Tuning an antibody against a HicB antitoxin

The target was a bacterial antitoxin of the HicB family, from a type II toxin-antitoxin system, and the sequence used may cover just one domain.

Target sequence: MILDIIVKKTDDGFTAEIPSLKGCESWAHDEETVLDKILEIASFYLKIDTLKKLKLDKARVSKNKSVYKLVVEKEFL

The starting antibody Fv, with each chain numbered sequentially: VH: DVQLVESGGGLVQPGGSRKLSCAASGFNIESLRMHWVRQAPEMGLEWVAYISLYLDRQYYGDTVKGRFTISRDNPKNTLFLQMTSLRSEDTAMYYCARELPVSPSDEKMSDYWGQGTSVTVSS VL: NIMLTQSPSSLAVSAGERVTMSCKSTQSFGSSSKASREVAWYQQKPGQSPKLLIYWASKLASGVPDRFTGSGSGTDFTLTINSVQPEDLAVYYCHQDSKPMTFGGGTKLEIK

Here is the predicted structure of the unmutated complex.
């Protein structure tokens, strides 16, 4: 299963969301922190208890937007 | 039935070392952000250390940087704090903690803190 | 490097009184309503571990009575207790987790 993580830079921070998971969104002052927070929330939604089976690939970058691909291995679904 | 239990505290001499443990049950620590927080006697809460999920990076408060090491043993579901070069100002109750964000579809959020383990650095 | 400054540092009130305490941040939590989601309040009663009271600046944690109210955005956040009860004797800490974690210095509430 592959999910999009959309990270947007704002004037004073970063937002992250996973559009396919309703309400899975977060905010932080830096990108590394917002990625950690969105991964934590995603693990809760998906009931995944190990990050070993998750892969995060930065797929697309623009000036204020980065799209990451969250790869979830089927054996944990 | 989430639980965090700290252990490994006690009396230690200045310059000494001590390794604290935080055993977790009811969730897997590798999927959630975990922190060490301390409180010196009659003082406020001080953040000590954090281990990130994405890059597995360790972050430390300025007062402990270079002396403390946070780590985890995922099979044992246990978080650790290795303390070295201990000073009297490191005397505190040490808590492990996490904050569980809830989805908009969930009705409640609860935090989880351990009971703490006391470290006393005394000559 | 986010600092949280709480005021007052302590106060004493009679049971039934309304109290308000402040938390100010050195960095804004943004103009988005979602940015305030990184601010929380903790209650620590004497001899106990801290307990989550308010999350996302204004949401009550599980088991917290509705006399507690959190509000604020940007750099300014407020905790209000509408009618203080004797069991509310505690130190109250504001907290942020958007740049690893920090706590405010605390506001000690005593009941006369």
């Amino acid at each position: 299963m592959i999910l999009d993580i959309i990270v947007k830079k704002t004037d004073d921070g970063f937002t992250a969301e996973i559009p396919s998971l309703k309400g899975c969104e977060s905010w932080a002052h830096d990108e590394e922190t917002v990625l950690d927070k969105i991964l934590e929330i995603a693990s809760f939604y998906l009931k995944i208890d190990t990050l070993k089976k998750l892969k995060l690939d930065k797929a697309r970058v623009s000036k204020n937007k980065s799209v990451y691909k969250l790869v979830v291995e089927k054996e944990f679904l | 039935d989430v639980q965090l239990v700290e252990s490994g505290g006690g009396l230690v001499q200045p310059g000494g070392s001590r390794k604290l443990s935080c055993a977790a049950s009811g969730f897997n620590i590798e999927s959630l952000r975990m922190h060490w927080v301390r409180q010196a006697p009659e003082m406020g809460l001080e953040w000590v250390a954090y281990i990130s999920l994405y890059l597995d990076r360790q972050y430390y408060g300025d007062t402990v940087k270079g002396r403390f090491t946070i780590s985890r043993d995922n099979p044992k579901n246990t978080l650790f704090l290795q303390m070295t070069s201990l000073r009297s100002e490191d005397t505190a109750m040490y808590y492990c903690a996490r904050e569980l964000p809830v989805s908009p579809s969930d009705e409640k959020m609860s935090d989880y803190w351990g009971q703490g383990t006391s470290v006393t650095v005394s000559s | 490097n986010i600092m949280l400054t709480q005021s007052p540092s302590s106060l004493a009130v009679s049971a039934g009184e309304r109290v308000t305490m402040s938390c100010k941040s050195t960095q804004s939590f943004g103009s988005s309503s979602k940015a305030s989601r990184e601010v929380a309040w903790y209650q620590q009663k004497p001899g106990q571990s801290p307990k989550l009271l308010i999350y996302w600046a204004s949401k009550l944690a599980s088991g917290v009575p509705d006399r507690f109210t959190g509000s604020g955005s940007g750099t300014d956040f407020t905790l209000t207790i509408n009618s203080v009860q004797p069991e509310d004797l505690a130190v109250y800490y504001c907290h942020q987790d958007s740049k690893p974690m920090t706590f405010g210095g605390g506001t000690k509430l005593e009941i006369k």

The site combined a helical stretch from Glu32 to Tyr45, strand residues including Glu25 to Ala28, and loops carrying Asp12, His29 and Asp30. Heavy-chain residues mostly faced the helical stretch, while light-chain residues lay around the target's Trp27 and His29. Every structure and outcome here reflects how a prediction model saw the interface, and none was measured in a lab.

In round one, light-chain Ser98Asp ranked about the same as the starting design, which remained the running best. This CDR-L3 serine had touched the target's Ala28 and hydrogen-bonded to His29. Aspartate also bonded to His29 but brought a negative charge close to Asp30. A new salt bridge from light-chain Lys99 to Asp30 may have offset that repulsion.

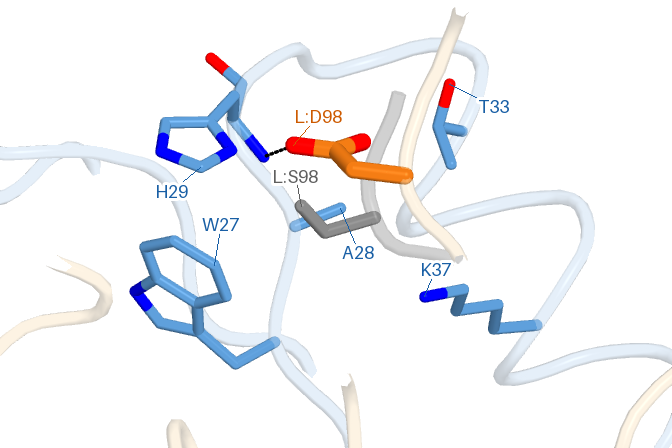
Light-chain Ser98Asp near the target's Trp27, Ala28, His29, Thr33 and Lys37, with the old side chain gray, the new one orange and target residues blue. Only one of the repeated predictions is pictured each time, with dashes for its possible hydrogen bonds; a bond that most other predictions lack is treated as absent in the text.

Heavy-chain Leu55Pro came out behind in the prediction in round two. The leucine, in CDR-H2, had only grazed the target's Glu32, yet with proline the antibody could not be placed reliably. Proline restricts the backbone and removes an amide hydrogen, so it may have distorted a loop whose other residues gripped the target.

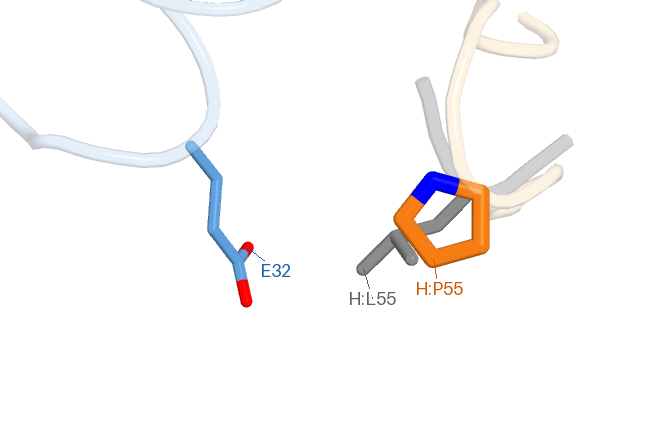
Heavy-chain Leu55Pro beside the target's Glu32.

Round three, light-chain Phe29Tyr, left the modelled interface about level and was not kept. Either aromatic ring at this CDR-L1 position lay against the target's Trp27 and His29, and the added hydroxyl found no hydrogen-bond partner on the target.

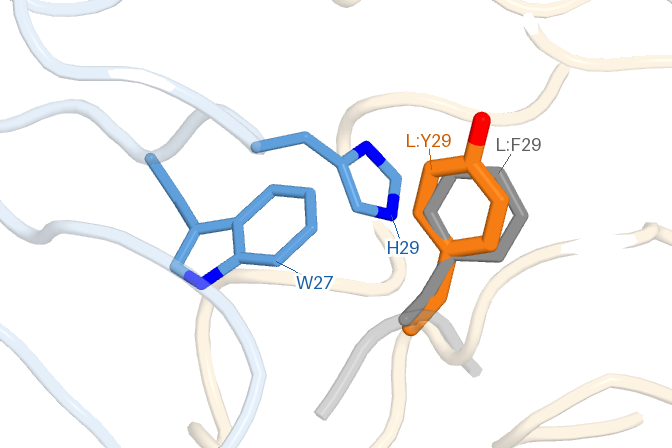
Light-chain Phe29Tyr with the target's Trp27 and His29.

Heavy-chain Ser52Gly, in round four, ranked much like the running best and was also set aside. Serine and glycine both made only marginal contact with the target's Asp36 from CDR-H2. Heavy-chain Leu53 picked up contact with Leu39, while heavy-chain Tyr59 lost its hydrogen bond to Glu32. The serine's hydroxyl appeared dispensable.

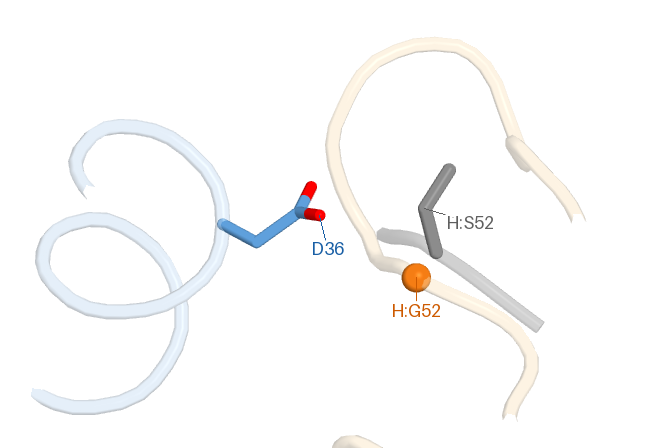
Heavy-chain Ser52Gly next to the target's Asp36.

With heavy-chain Arg33Glu in round five, the modelled interface deteriorated sharply. From CDR-H1, the arginine had rested against the target's Asp36, Lys37 and Glu40, holding Glu40 through a salt bridge and a backbone hydrogen bond. The glutamate variant had no dependable docking arrangement. Reversing the charge probably turned attraction into repulsion beside the two acidic residues.

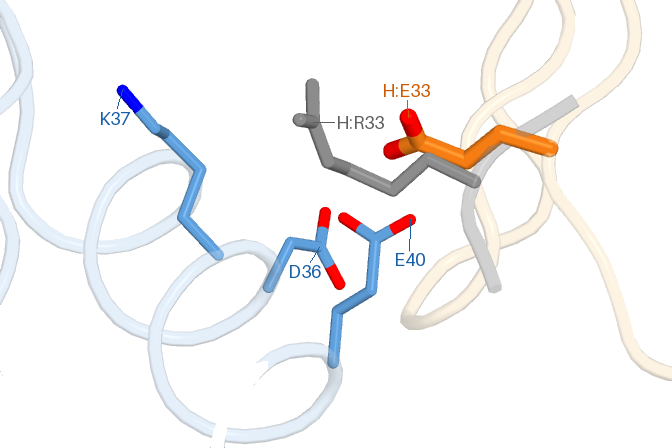
Heavy-chain Arg33Glu among the target's Asp36, Lys37 and Glu40.

Round six brought heavy-chain Val102Asp, which ranked better and became the running best. The CDR-H3 valine had made no consistent contact with the target. Aspartate nestled against Lys37 and Ile41, formed a salt bridge with Lys37 and used its backbone to hydrogen-bond to Glu40. New salt bridges also joined heavy-chain Arg33 to the target's Asp36 and heavy-chain Glu99 to Lys37.

Those charge pairs apparently outweighed the costs, which included placing the new aspartate near the similarly charged Glu40 and losing some CDR-H1 contact with the target's Asp49 and Thr50.

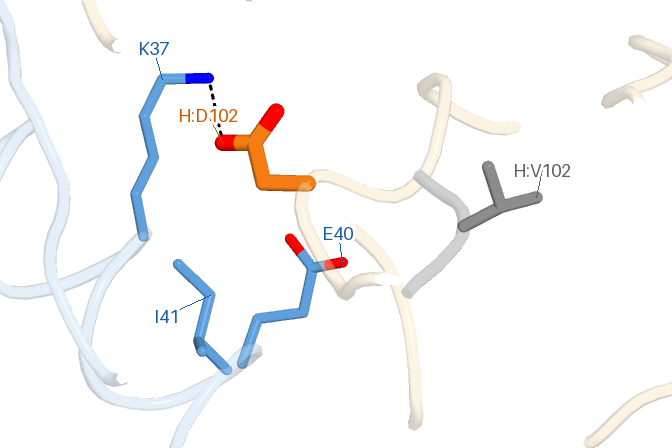
Heavy-chain Val102Asp with the target's Lys37, Glu40 and Ile41, the old binder overlaid on the new pose.

Light-chain Gln27Leu ranked worse in round seven. Leucine leaned on the target's His29 from CDR-L1 just as glutamine had, so the local contacts did not explain the drop. The losses lay across the interface, where the salt bridges of heavy-chain Arg33 with Asp36 and heavy-chain Glu99 with Lys37 disappeared.

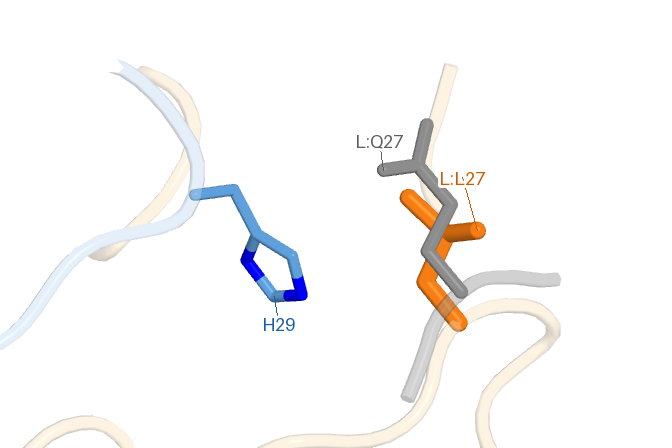
Light-chain Gln27Leu against the target's His29.

In round eight, light-chain Lys34Pro came out behind the running best in the prediction. The lysine had lain along the target's Glu25 and Ser26, and proline kept those contacts and added Trp27. However, the same heavy-chain salt bridges were lost, along with the backbone hydrogen bond from heavy-chain Asp102 to Glu40. Stiffening CDR-L1, or removing a positive charge near Glu25, may have shifted how the whole antibody sat.

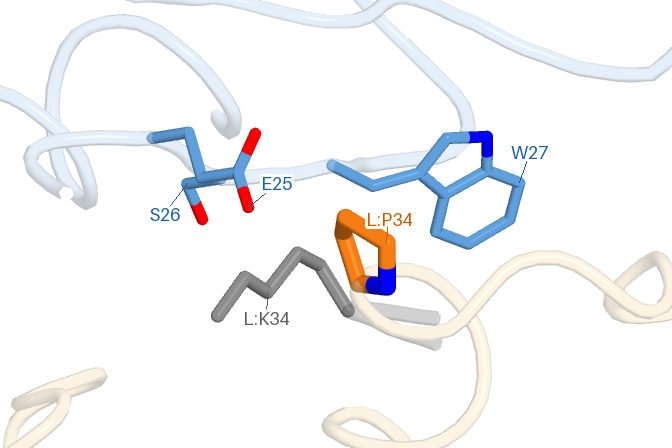
Light-chain Lys34Pro alongside the target's Glu25, Ser26 and Trp27.

Heavy-chain Arg57Pro ranked far worse in round nine. The arginine had reached from CDR-H2 to the target's Glu32, making close contact and a salt bridge, whereas the proline variant found no convincing pose. The mutation both removed a complementary charge and constrained the backbone, and either could have been responsible.

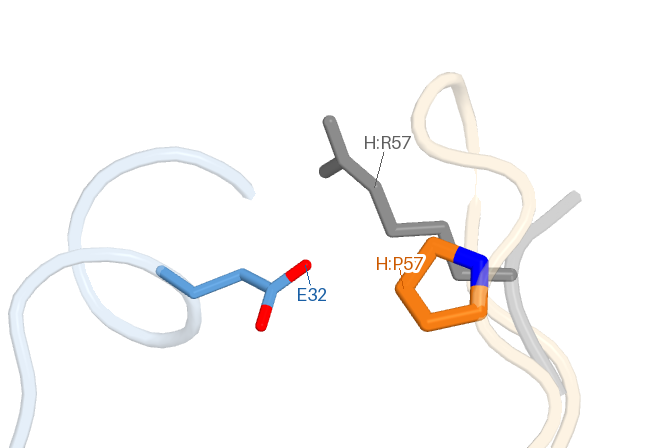
Heavy-chain Arg57Pro near the target's Glu32, the variant overlaid on the earlier design's pose.

Round ten returned to light-chain Phe29Tyr, now alongside heavy-chain Asp102, and the modelled interface deteriorated. Tyrosine again preserved the contacts with the target's Trp27 and His29. Farther off, heavy-chain Pro104 lost touch with Phe44 and light-chain Lys34 gained a salt bridge to Glu25, a trade that offered no clear explanation. A mutation that was neutral in one design had carried a cost in a close relative.

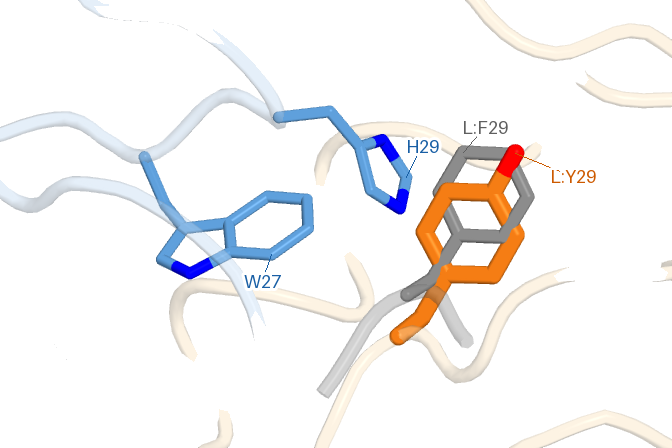
Light-chain Phe29Tyr beside the target's Trp27 and His29.

Light-chain Ala35Met came out far behind in the prediction in round eleven. The small CDR-L1 alanine had sat against the target's Trp27, but methionine found no lasting contact. The salt bridges from heavy-chain Arg33 to Asp36 and heavy-chain Glu99 to Lys37 were lost too. The longer nonpolar side chain seemingly gave up the alanine's place without finding another.

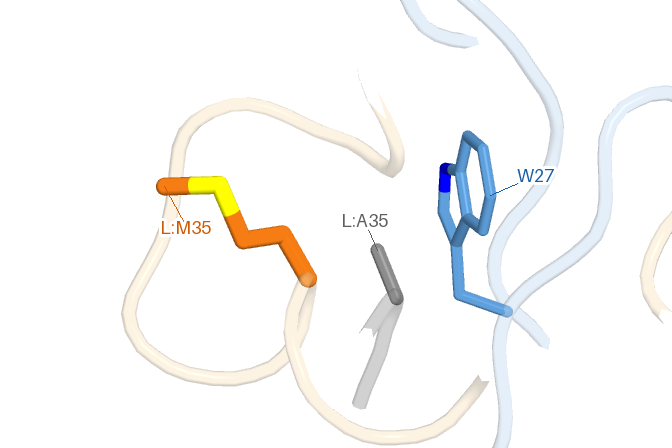
Light-chain Ala35Met by the target's Trp27.

In round twelve, heavy-chain Ser52Lys ranked far worse. Where serine had just brushed the target's Asp36, lysine left the complex without a trustworthy pose. A positive charge might seem to suit this acidic neighbourhood, but since glycine had been tolerated here, the likelier reading was that the position lacked room for a long side chain.

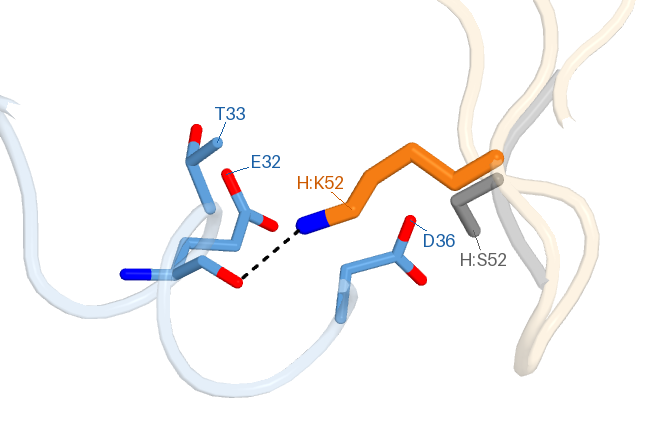
Heavy-chain Ser52Lys near the target's Glu32, Thr33 and Asp36.

With light-chain Ala35Lys in round thirteen, the modelled interface improved, and this design became the running best. Lysine traded the alanine's contact with the target's Trp27 for contacts with Thr15, Glu25 and Ser26. The gain came even though light-chain Glu38 lost its contact with Trp27 and its salt bridge to Lys37.

Methionine is also long, so length alone could not account for the result. Lysine's positive tip probably suited the polar, acidic strand surface better, although no salt bridge from it was seen.

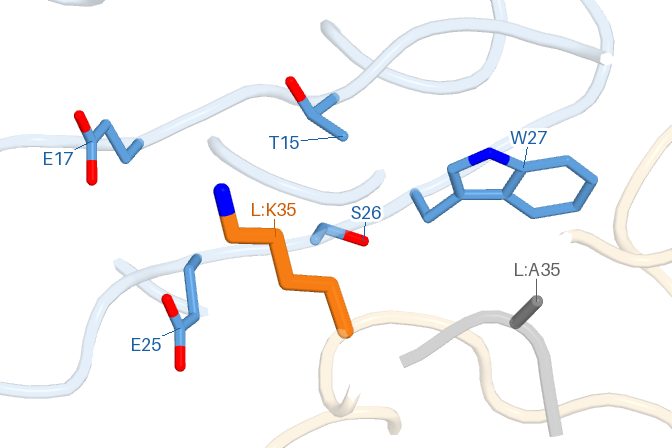
Light-chain Ala35Lys with the target's Thr15, Glu17, Glu25, Ser26 and Trp27, the old binder overlaid on the new pose.

Round fourteen revisited light-chain Ser98Asp, and the modelled interface deteriorated badly. Aspartate kept the serine's hydrogen bonds to the side chain and backbone of the target's His29, but again sat near Asp30. This time no new salt bridge from light-chain Lys99 appeared, which may have left the repulsion uncompensated. Heavy-chain Arg33 and Glu99 also lost their respective salt bridges to Asp36 and Lys37.

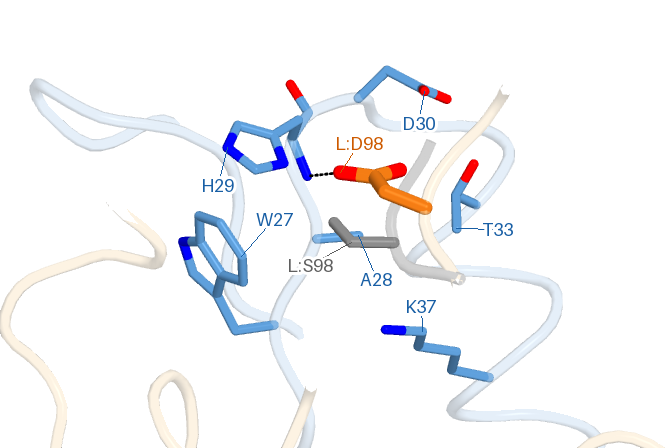
Light-chain Ser98Asp with the target's Trp27, Ala28, His29, Asp30, Thr33 and Lys37.

Heavy-chain Lys108Leu, in round fifteen, came out far behind in the prediction. Neither residue at this CDR-H3 position touched the target consistently, so the effect was presumably indirect. Heavy-chain Arg33 let go of its bonds to Asp36, and heavy-chain Glu99 lost its salt bridge to Lys37. The lysine may have helped shape the loop or balance its acidic residues.

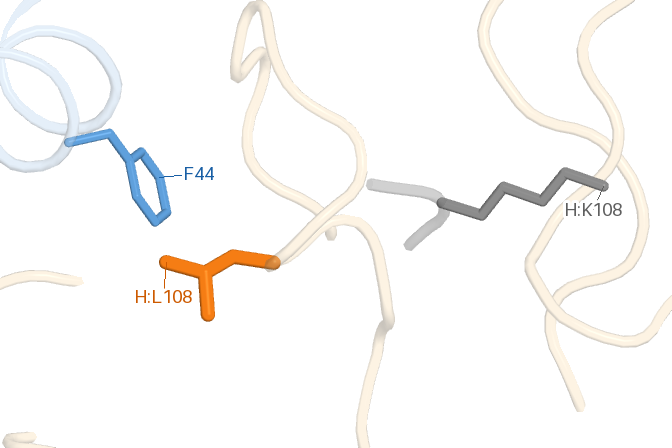
Heavy-chain Lys108Leu and the target's Phe44, the old binder overlaid on the new pose.

The best design overall came from round thirteen and carried heavy-chain Val102Asp and light-chain Ala35Lys. It ranked far better than the start, with moderate confidence in its predicted interface.

Its sequence: VH: DVQLVESGGGLVQPGGSRKLSCAASGFNIESLRMHWVRQAPEMGLEWVAYISLYLDRQYYGDTVKGRFTISRDNPKNTLFLQMTSLRSEDTAMYYCARELPDSPSDEKMSDYWGQGTSVTVSS VL: NIMLTQSPSSLAVSAGERVTMSCKSTQSFGSSSKKSREVAWYQQKPGQSPKLLIYWASKLASGVPDRFTGSGSGTDFTLTINSVQPEDLAVYYCHQDSKPMTFGGGTKLEIK

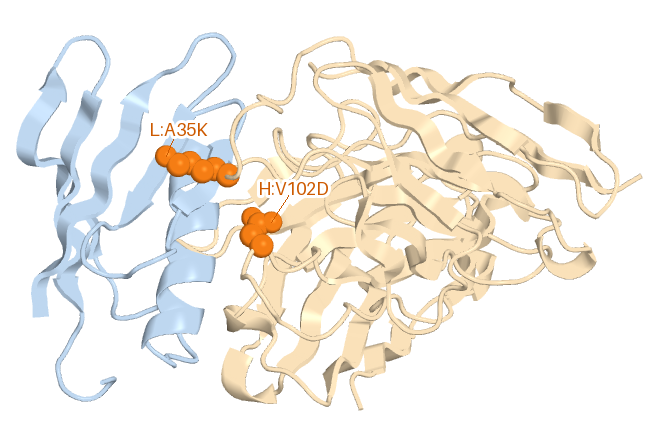
The whole final complex, with the target pale blue, the binder pale orange and the side chains that differ from the start as orange spheres.

For this target, the predictions favored matched charges along the helical stretch. Heavy-chain Arg33 paired with the target's Asp36 and Glu40, and heavy-chain Arg57 with Glu32, while heavy-chain Asp102, heavy-chain Glu99 and light-chain Asp97 surrounded Lys37. Nonpolar contact came from heavy-chain Leu53 and Tyr54 around the target's Leu39, Leu51 and Leu56. On the other side of the site, the predictions favored light-chain Phe29 against Trp27 and His29, a neutral hydrogen-bonding residue such as light-chain Ser98 at His29, and a long, positive side chain at light-chain position 35 near Glu25.

They argued against an acid at heavy-chain position 33 or light-chain position 98, bulk at heavy-chain position 52, and proline at heavy-chain positions 55 and 57 or light-chain position 34. Nonpolar replacements at light-chain positions 27 and 35 and heavy-chain position 108 also ranked worse. Several setbacks coincided with broken salt bridges to the target's Asp36 and Lys37, so those pairs deserved a check even after a distant mutation.